A tyrosine in a loop of the target, a thrombospondin type 1 domain protein from Strongyloidea, is the landmark of this site: several side chains of the starting nanobody gather around it.

Target sequence: MGTKMKSDSAWVTWSEWSTCSDECGSCGVRRRTRICLTKFPQCTCSGDSTTIEFCNVEICRYPRTPCCYNFQVSSYYGRFACLENGPFLKRVGVN

Starting nanobody: QVQLVESGGGLVQAGGSLRLSCAASGSISGIISMGWYRQAPGKQRELVAAIFDADITKYADSVKGRFTISRDNAKNTVYLQMNSLKPGDTAVYYCNLIKRTSGGGYRYWGQGTQVTVSS

Co-folded model of the target and the binder:
Amino acid sequence: MGTKMKSDSAWVTWSEWSTCSDECGSCGVRRRTRICLTKFPQCTCSGDSTTIEFCNVEICRYPRTPCCYNFQVSSYYGRFACLENGPFLKRVGVN
Amino acid sequence: QVQLVESGGGLVQAGGSLRLSCAASGSISGIISMGWYRQAPGKQRELVAAIFDADITKYADSVKGRFTISRDNAKNTVYLQMNSLKPGDTAVYYCNLIKRTSGGGYRYWGQGTQVTVSS
């Protein structure tokens, strides 16, 4: 049923990111959403309507631990940042 | 303290399926995400899949469409359904849990479970 209706559905562009839930250390998360527009209620879009990522990658100041969750302190454009190799913290110019 | 117990690994022929499970116990309040990483010999550990609040999921490009992550919140257990397995999926698979605390947060790892895909 839904597979025959692929051409009748499309994603709206993503919303702006929410405010990050913390200010440093890759400790916070942010979310954004999009809406699947369908001609018929049984049709769906492929992919997710919401996505989430860790945010505010600059290290925290004492007395806070520099990075949450054992993210690694790395150099990024002359500043220290909390990064992980992998898709959780994929941003332009970071590993 | 958080304990993660993985199960479901093994040997399977290419094209086959496996389902991994990871049960979390201990001090499990404040969970941000649970997920799976894998590491093949001589390679860096890589993210496979993760699940966040509201069942928001993320996948590595190499497994999209073949693997599905899900969670049973009543059991604090995360599952990885692996379909259409390829020899390149051979690795030790590690359960991962990230939780927030007042002092920052913690990341926990399971002991790993071997998945071997034969051609």

That tyrosine is target Tyr69, and target Ile52, Phe54 and Phe88 add a hydrophobic surface. Numbering is sequential along each chain, with no antibody scheme, and residues belong to the binder unless marked as the target's. All structures and outcomes here are computed from models of the interface, not measured. Each round edits the parent, the best design so far.

## Round 1

Problem: Ile56 in CDR2 rests on target Thr50, Thr51 and Ile52. Arg107 in CDR3 lies against target Tyr69, hydrogen-bonds to its backbone and forms a salt bridge with target Glu84. Is I56F+R107Y tolerated without loss of affinity?

Solution: No, much predicted affinity is lost, and the parent stays. No reliable pose emerges. Tyrosine cannot keep the salt bridge, a plausible cause, though Phe56 may contribute.

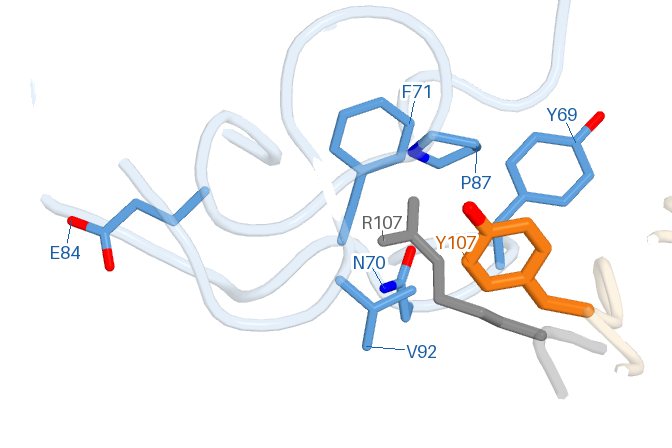
R107Y near target Tyr69 and Glu84, with the old side chain gray, the new one orange and target residues blue. Dashes in these pictures mark polar contacts in a single prediction; only those that persist from model to model count as bonds in the text.

## Round 2

Problem: Thr57 grazes target Asp48, and Tyr106 grazes target Tyr69. Might T57S+Y106R be expected to bind more poorly?

Solution: Yes, poorer binding is expected. The pose becomes uncertain, which such light contacts do not explain.

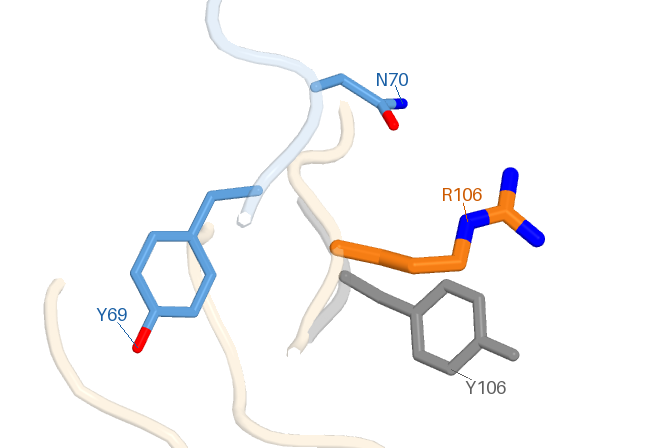
Y106R beside target Tyr69 and Asn70.

## Round 3

Problem: Ile32 in CDR1 meets target Phe54 and Tyr69, Ile56 covers target Thr50 through Ile52, and Tyr106 brushes target Tyr69. How does I32S+I56S+Y106D fare against the parent?

Solution: It fares worse in the model and cannot be placed reliably. Two small polar serines probably give up useful hydrophobic packing.

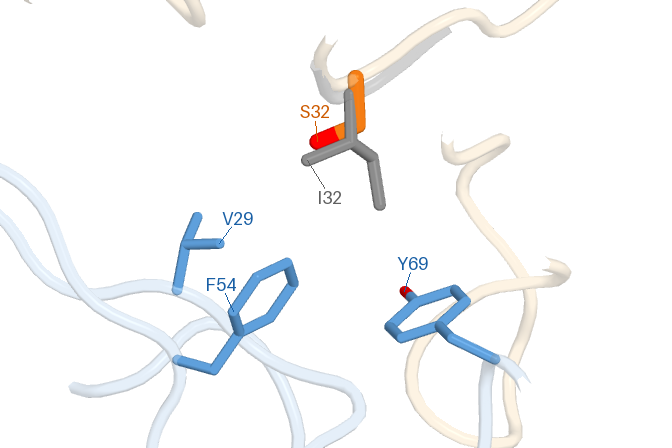
I32S laid onto the parent's pose, near target Val29, Phe54 and Tyr69.

## Round 4

Problem: Gly104 and Gly105 in CDR3 skim target Cys68 and Tyr69. What happens to affinity with G104R+G105E?

Solution: Predicted affinity falls steeply, with no dependable pose. The loop may lack room for two long side chains, or need glycine's flexibility at one position.

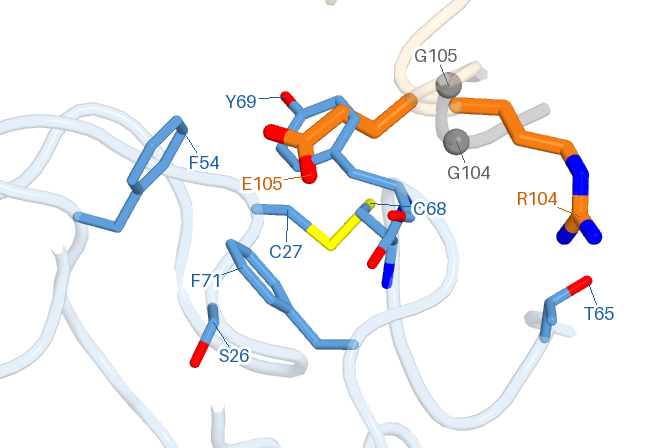
G104R+G105E on the parent's pose, near target Cys68 and Tyr69.

## Round 5

Problem: Phe52 in CDR2 nestles among target Ile52, Phe54 and Phe88, while Tyr106 just reaches target Tyr69. Does F52Y+Y106P tend to improve or spoil binding?

Solution: It is predicted to spoil it badly, leaving the placement unresolved. The added hydroxyl may suit the oily patch poorly, or proline may distort CDR3.

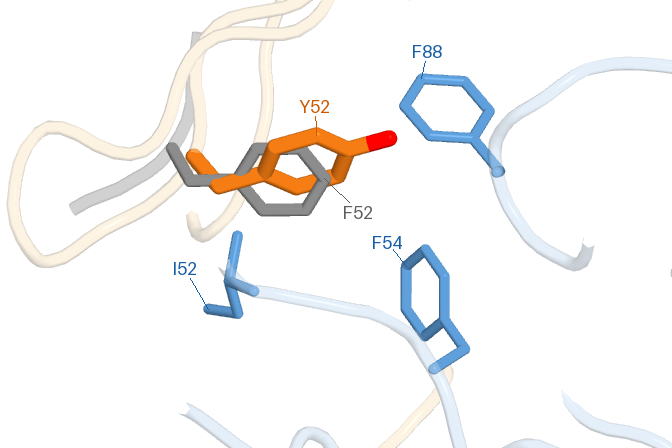
F52Y on the parent's pose, among target Ile52, Phe54 and Phe88.

## Round 6

Problem: Ala54 in CDR2 has no steady contact. Arg100 in CDR3 pairs with target Asp22, hydrogen-bonds to the backbone of target Cys27 and leans on target Tyr69, close to the like charge of target Arg64. What would you anticipate from A54E+R100K?

Solution: A predicted improvement, so this becomes the parent. Lys100 keeps the salt bridge and packs against target Asp22, Cys27 and Tyr69, still near target Arg64. Glu54 grazes target Arg31, and Gly105 gains a backbone-to-backbone hydrogen bond with target Tyr69. The slimmer lysine may let CDR3 settle, though either edit could be responsible.

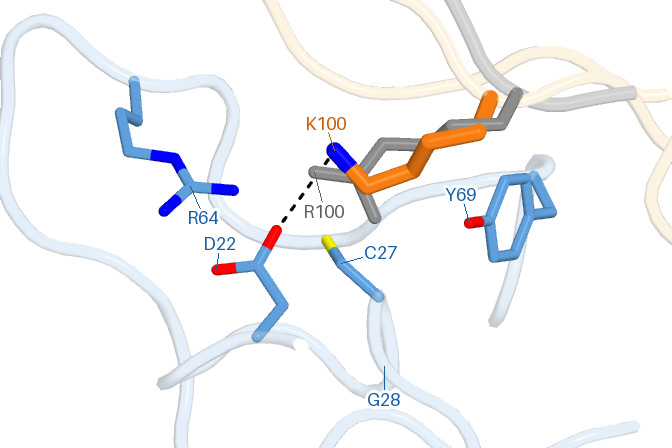
R100K among target Asp22, Cys27, Arg64 and Tyr69.

## Round 7

Problem: Gly104 lightly touches target Cys68, as Tyr106 does target Tyr69. Is G104K+Y106P tolerated without loss of affinity?

Solution: No, the computed loss is large, and no pose is convincing. Trading away a glycine while adding a proline may overconstrain the loop around Gly105.

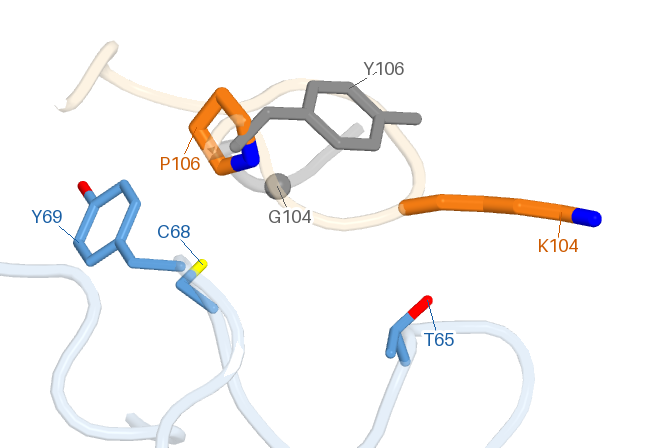
G104K+Y106P on the parent's pose, near target Thr65, Cys68 and Tyr69.

## Round 8

Problem: Ile32 rests on target Tyr69, Tyr59 has no steady partner, and Arg107 holds target Tyr69 and Glu84. Might I32D+Y59Q+R107Q bind more poorly?

Solution: Yes, far poorer binding is expected. The new contacts are uncertain, but neutral glutamine cannot form the salt bridge, and aspartate probably sits badly against an aromatic ring.

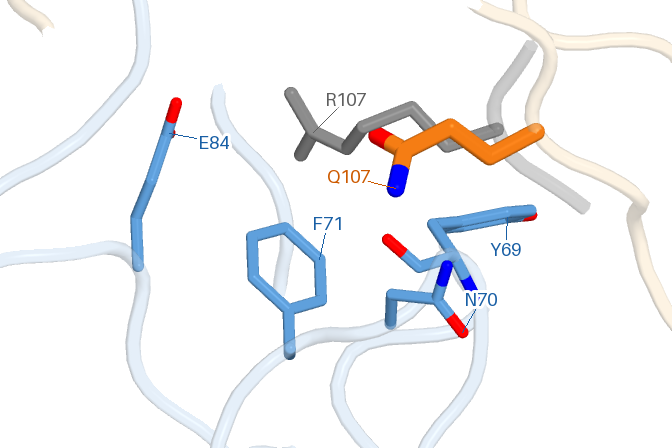
R107Q on the parent's pose, near target Tyr69 and Glu84.

## Round 9

Problem: Lys58 in CDR2 lies on target Ile52 and hydrogen-bonds to its backbone. Thr57 now lacks a steady contact, and Tyr106 skims target Tyr69. How does T57I+K58I+Y106E fare?

Solution: It fares far worse in prediction, with no settled pose. Branched isoleucine may fail to replace lysine's reach and hydrogen bond, although the other edits could matter too.

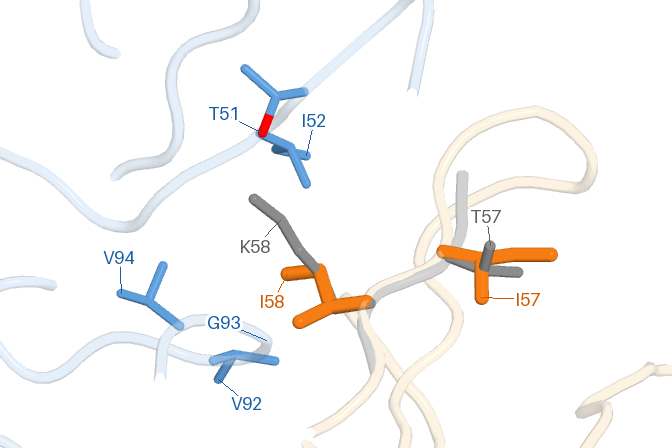
T57I+K58I on the parent's pose, near target Thr51 and Ile52.

## Round 10

Problem: Ile32 contacts target Tyr69, while Tyr59 touches nothing steadily. What happens to affinity with I32R+Y59K?

Solution: Modelled affinity falls. Arg32 hydrogen-bonds to target Tyr69 and the backbone of target Cys27, and lies against target Val29 and Phe54. However, the pose shifts: Lys100 loses its packing with target Asp22 and Cys27, and Gly105 loses its backbone bond. The new contacts apparently cost more than they bring.

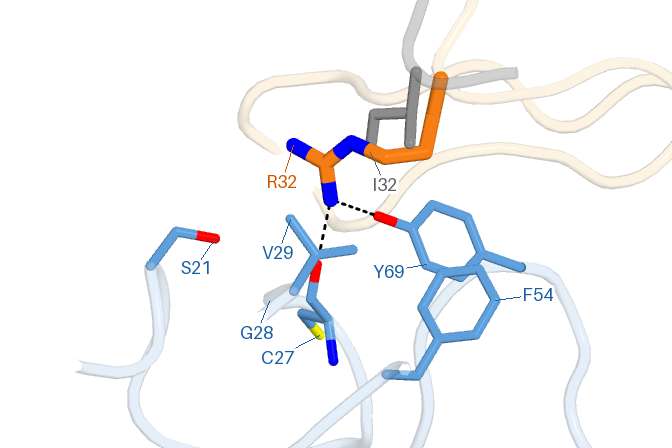
I32R among target Cys27, Val29, Phe54 and Tyr69.

## Round 11

Problem: Phe52 covers target Ile52 and Phe54, Thr57 has no steady partner, and Lys100 engages target Asp22, Cys27 and Tyr69. Does F52E+T57K+K100L tend to improve or spoil binding?

Solution: It is expected to spoil it severely, and the model finds no firm placement. Likely reasons are a charge facing the hydrophobic patch and the loss of the salt bridge to target Asp22.

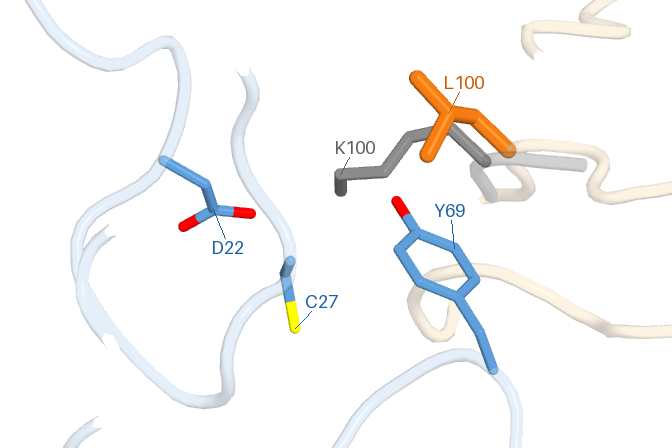
K100L on the parent's pose, near target Asp22, Cys27 and Tyr69.

## Round 12

Problem: Ile32 sits against target Tyr69, and Phe52 against target Ile52 and Phe54. What would you anticipate from I32L+F52I?

Solution: A large predicted decline. In a shifted pose, Leu32 meets target Val29 and Phe54, while binder Ile52 reaches only target Ile52. Asp53 gains a salt bridge with target Arg31, but Tyr37 loses its packing with target Glu84, and Ile98 with target Phe54. Hydrophobicity alone seems insufficient here; the broad ring may matter.

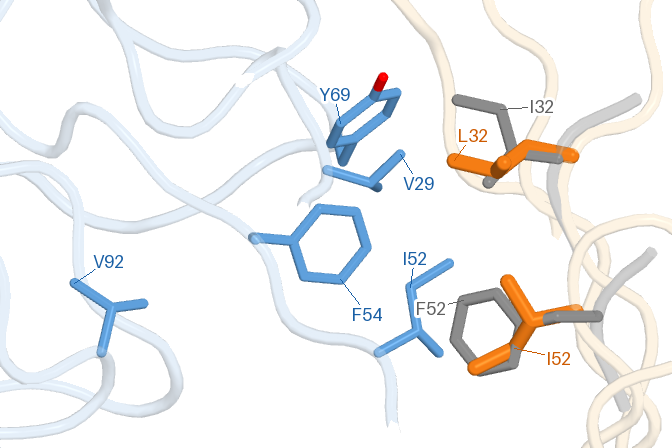
I32L+F52I near target Val29, Ile52, Phe54 and Tyr69.

## Round 13

Problem: Lys58 bonds to the backbone of target Ile52, and Arg107 engages target Tyr69 and Glu84. Is K58R+R107E tolerated without loss of affinity?

Solution: No, predicted affinity drops sharply, and the pose is unresolved. Reversing the charge at 107 probably turns attraction to target Glu84 into repulsion.

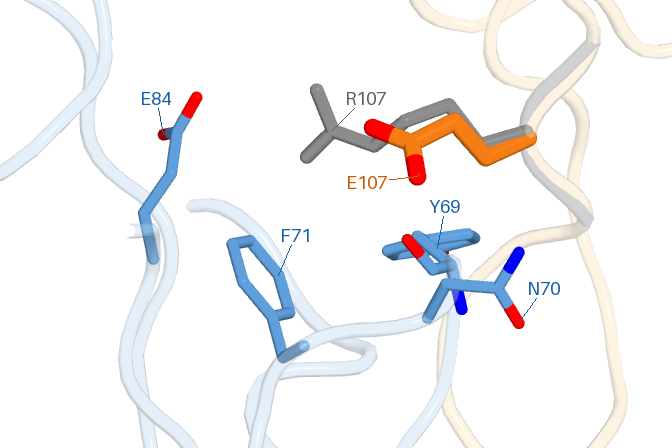
R107E on the parent's pose, near target Tyr69 and Glu84.

## Round 14

Problem: Ile32 leans on target Tyr69, Asp53 in CDR2 hardly reaches target Arg31, and Gly104 brushes target Cys68. Might I32V+D53E+G104T bind more poorly?

Solution: No, it is predicted to bind better and becomes the parent. As the pose shifts, Glu53 packs against target Arg31 and Ile52, and both Glu53 and Glu54 form salt bridges with that arginine. Val32 and Thr104 make only light contacts, and Tyr37 loses its packing with target Glu84. Glutamate's longer reach is a plausible reason, though it is not tested alone.

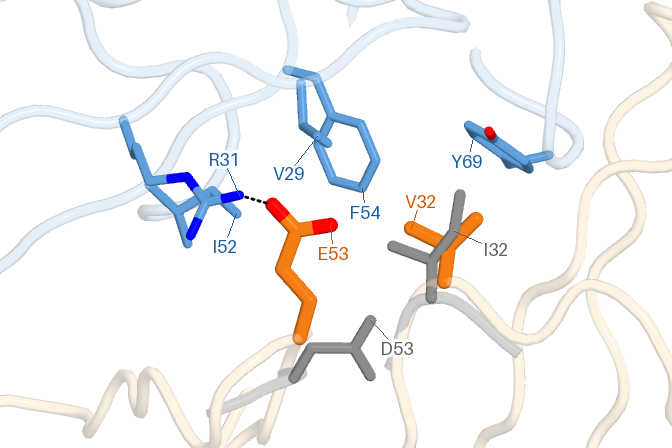
I32V+D53E near target Val29, Arg31, Ile52 and Tyr69.

## Round 15

Problem: Val32 grazes target Val29, Phe54 and Tyr69. Gly105 and Arg107 both bond to the backbone of target Tyr69, and Arg107 pairs with target Glu84. How does V32F+G105E+R107K fare?

Solution: It fares far worse in the model, without a trustworthy pose. Phe32 or Glu105 may crowd the tyrosine, and lysine keeps arginine's charge but perhaps not its hydrogen-bonding geometry.

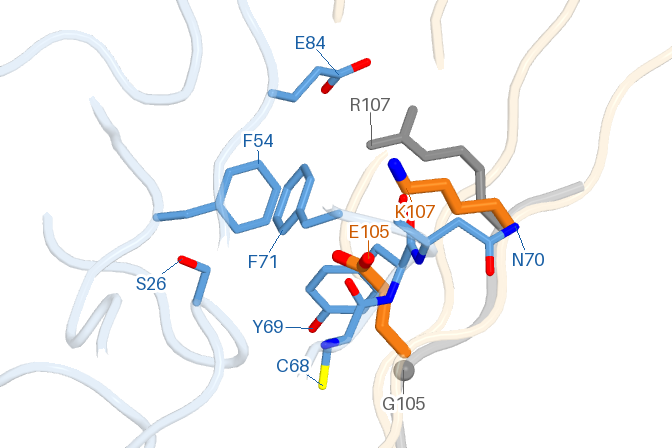
G105E+R107K on the parent's pose, near target Cys68, Tyr69 and Glu84.

## Round 16

Problem: Glu53 pairs with target Arg31, Lys58 contacts target Ile52 and Phe88, and Lys100 engages target Asp22 and Tyr69. What happens to affinity with E53N+K58F+K100R?

Solution: Computed affinity falls a long way, and the contacts cannot be read reliably. Removing the charge at 53 and the hydrogen-bonding amine at 58 probably hurts; restoring Arg100 may too.

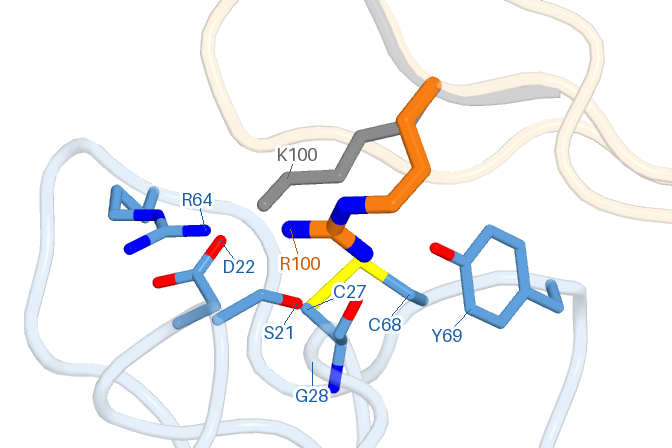
K100R on the parent's pose, near target Asp22, Arg64 and Tyr69.

## Round 17

Problem: Gly105 shares a backbone hydrogen bond with target Tyr69, which Tyr106 only skims. Does G105L+Y106D tend to improve or spoil binding?

Solution: It is predicted to spoil it greatly, with no clear pose. A side chain at 105 may obstruct the close approach of the two backbones, though Asp106 could share the blame.

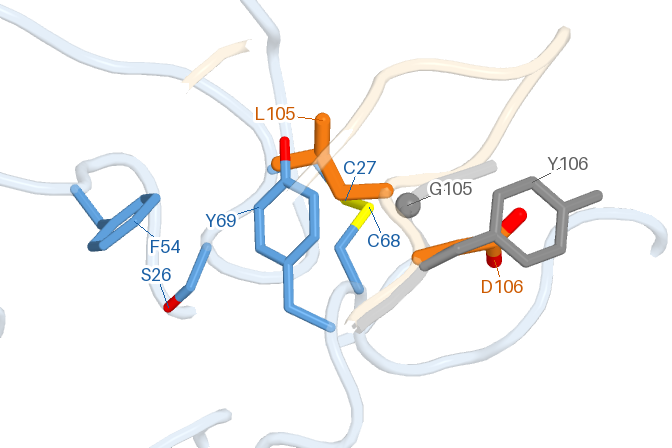
G105L+Y106D on the parent's pose, near target Cys68 and Tyr69.

## Round 18

Problem: In CDR3, Ile98 rests on target Tyr69, and the backbone of Gly103 hydrogen-bonds to target Arg64. What would you anticipate from I98L+G103Y?

Solution: A predicted improvement, and both edits are carried forward. Leu98 spans target Phe54 and Tyr69, while Tyr103 lies along target Pro63, Arg64 and Thr65. The backbone of Ser102 now bonds to target Arg64, and Thr104 gains packing and a hydrogen bond with target Thr65. The wider contact surface probably helps, but the credit cannot be divided.

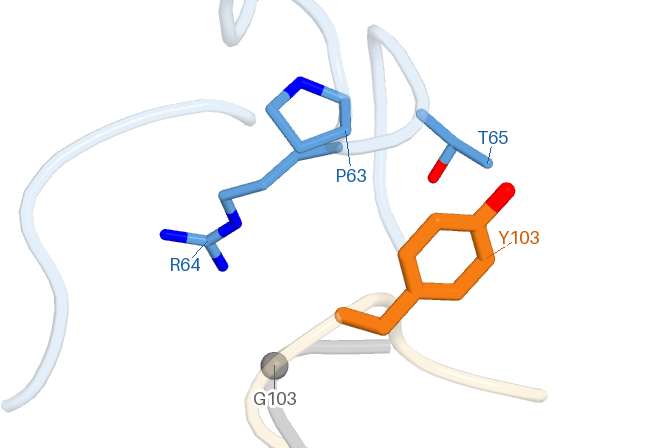
G103Y beside target Pro63, Arg64 and Thr65.

## Round 19

Problem: Lys58 now rests on target Phe88, and Gly105 keeps its backbone bond with target Tyr69. Is K58G+G105S tolerated without loss of affinity?

Solution: No, the predicted loss is large, and the placement is uncertain. Glycine removes the side chain at 58, and even serine may be too much at 105.

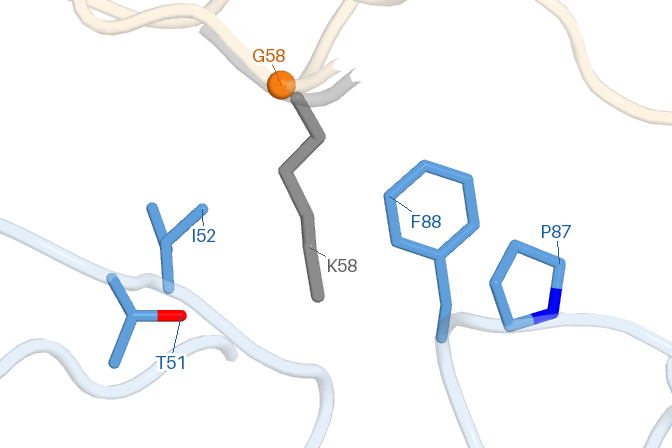
K58G on the parent's pose, near target Ile52 and Phe88.

## What the predictions favor

The best design comes from round 18 and carries I32V+D53E+A54E+I98L+R100K+G103Y+G104T. It is predicted to bind far better than the start, with moderate confidence in its modelled interface.

Final sequence: QVQLVESGGGLVQAGGSLRLSCAASGSISGIVSMGWYRQAPGKQRELVAAIFEEDITKYADSVKGRFTISRDNAKNTVYLQMNSLKPGDTAVYYCNLLKKTSYTGYRYWGQGTQVTVSS

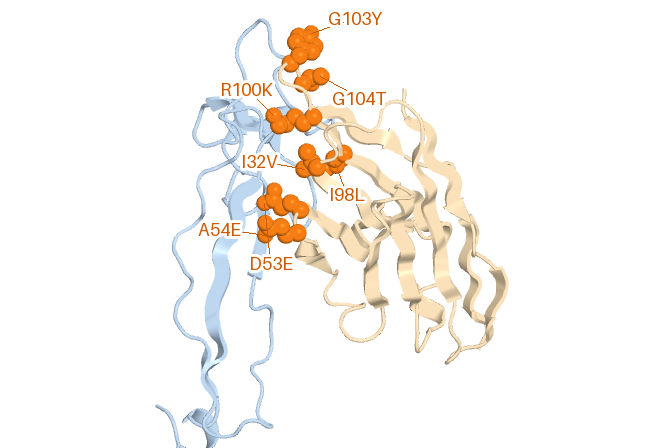
The whole final complex, with the target pale blue, the binder pale orange and side chains that differ from the start as orange spheres.

Around target Tyr69, the predictions favor a close-fitting CDR3: leucine at 98 for packing, lysine at 100 for target Asp22, glycine at 105 for the backbone bond, and arginine at 107 for target Glu84. Tyr103 and Thr104 extend the interface over target Pro63 to Thr65, and a modest nonpolar residue such as valine suits position 32.

On the hydrophobic surface of target Ile52, Phe54 and Phe88, they favor the ring of Phe52, supported by Ile56, the long chain of Lys58 and framework Leu47. Beside it, glutamates at 53 and 54 complement target Arg31, and framework Lys64 pairs with target Asp48.

The predictions disfavor replacing Phe52, Lys58, Gly105 or Arg107, and placing polar or bulky residues at 32. Every variant that changes Tyr106 also does worse, despite its light contact. Because edits always come in groups, these preferences are inferences from combinations, and none is established for a single residue.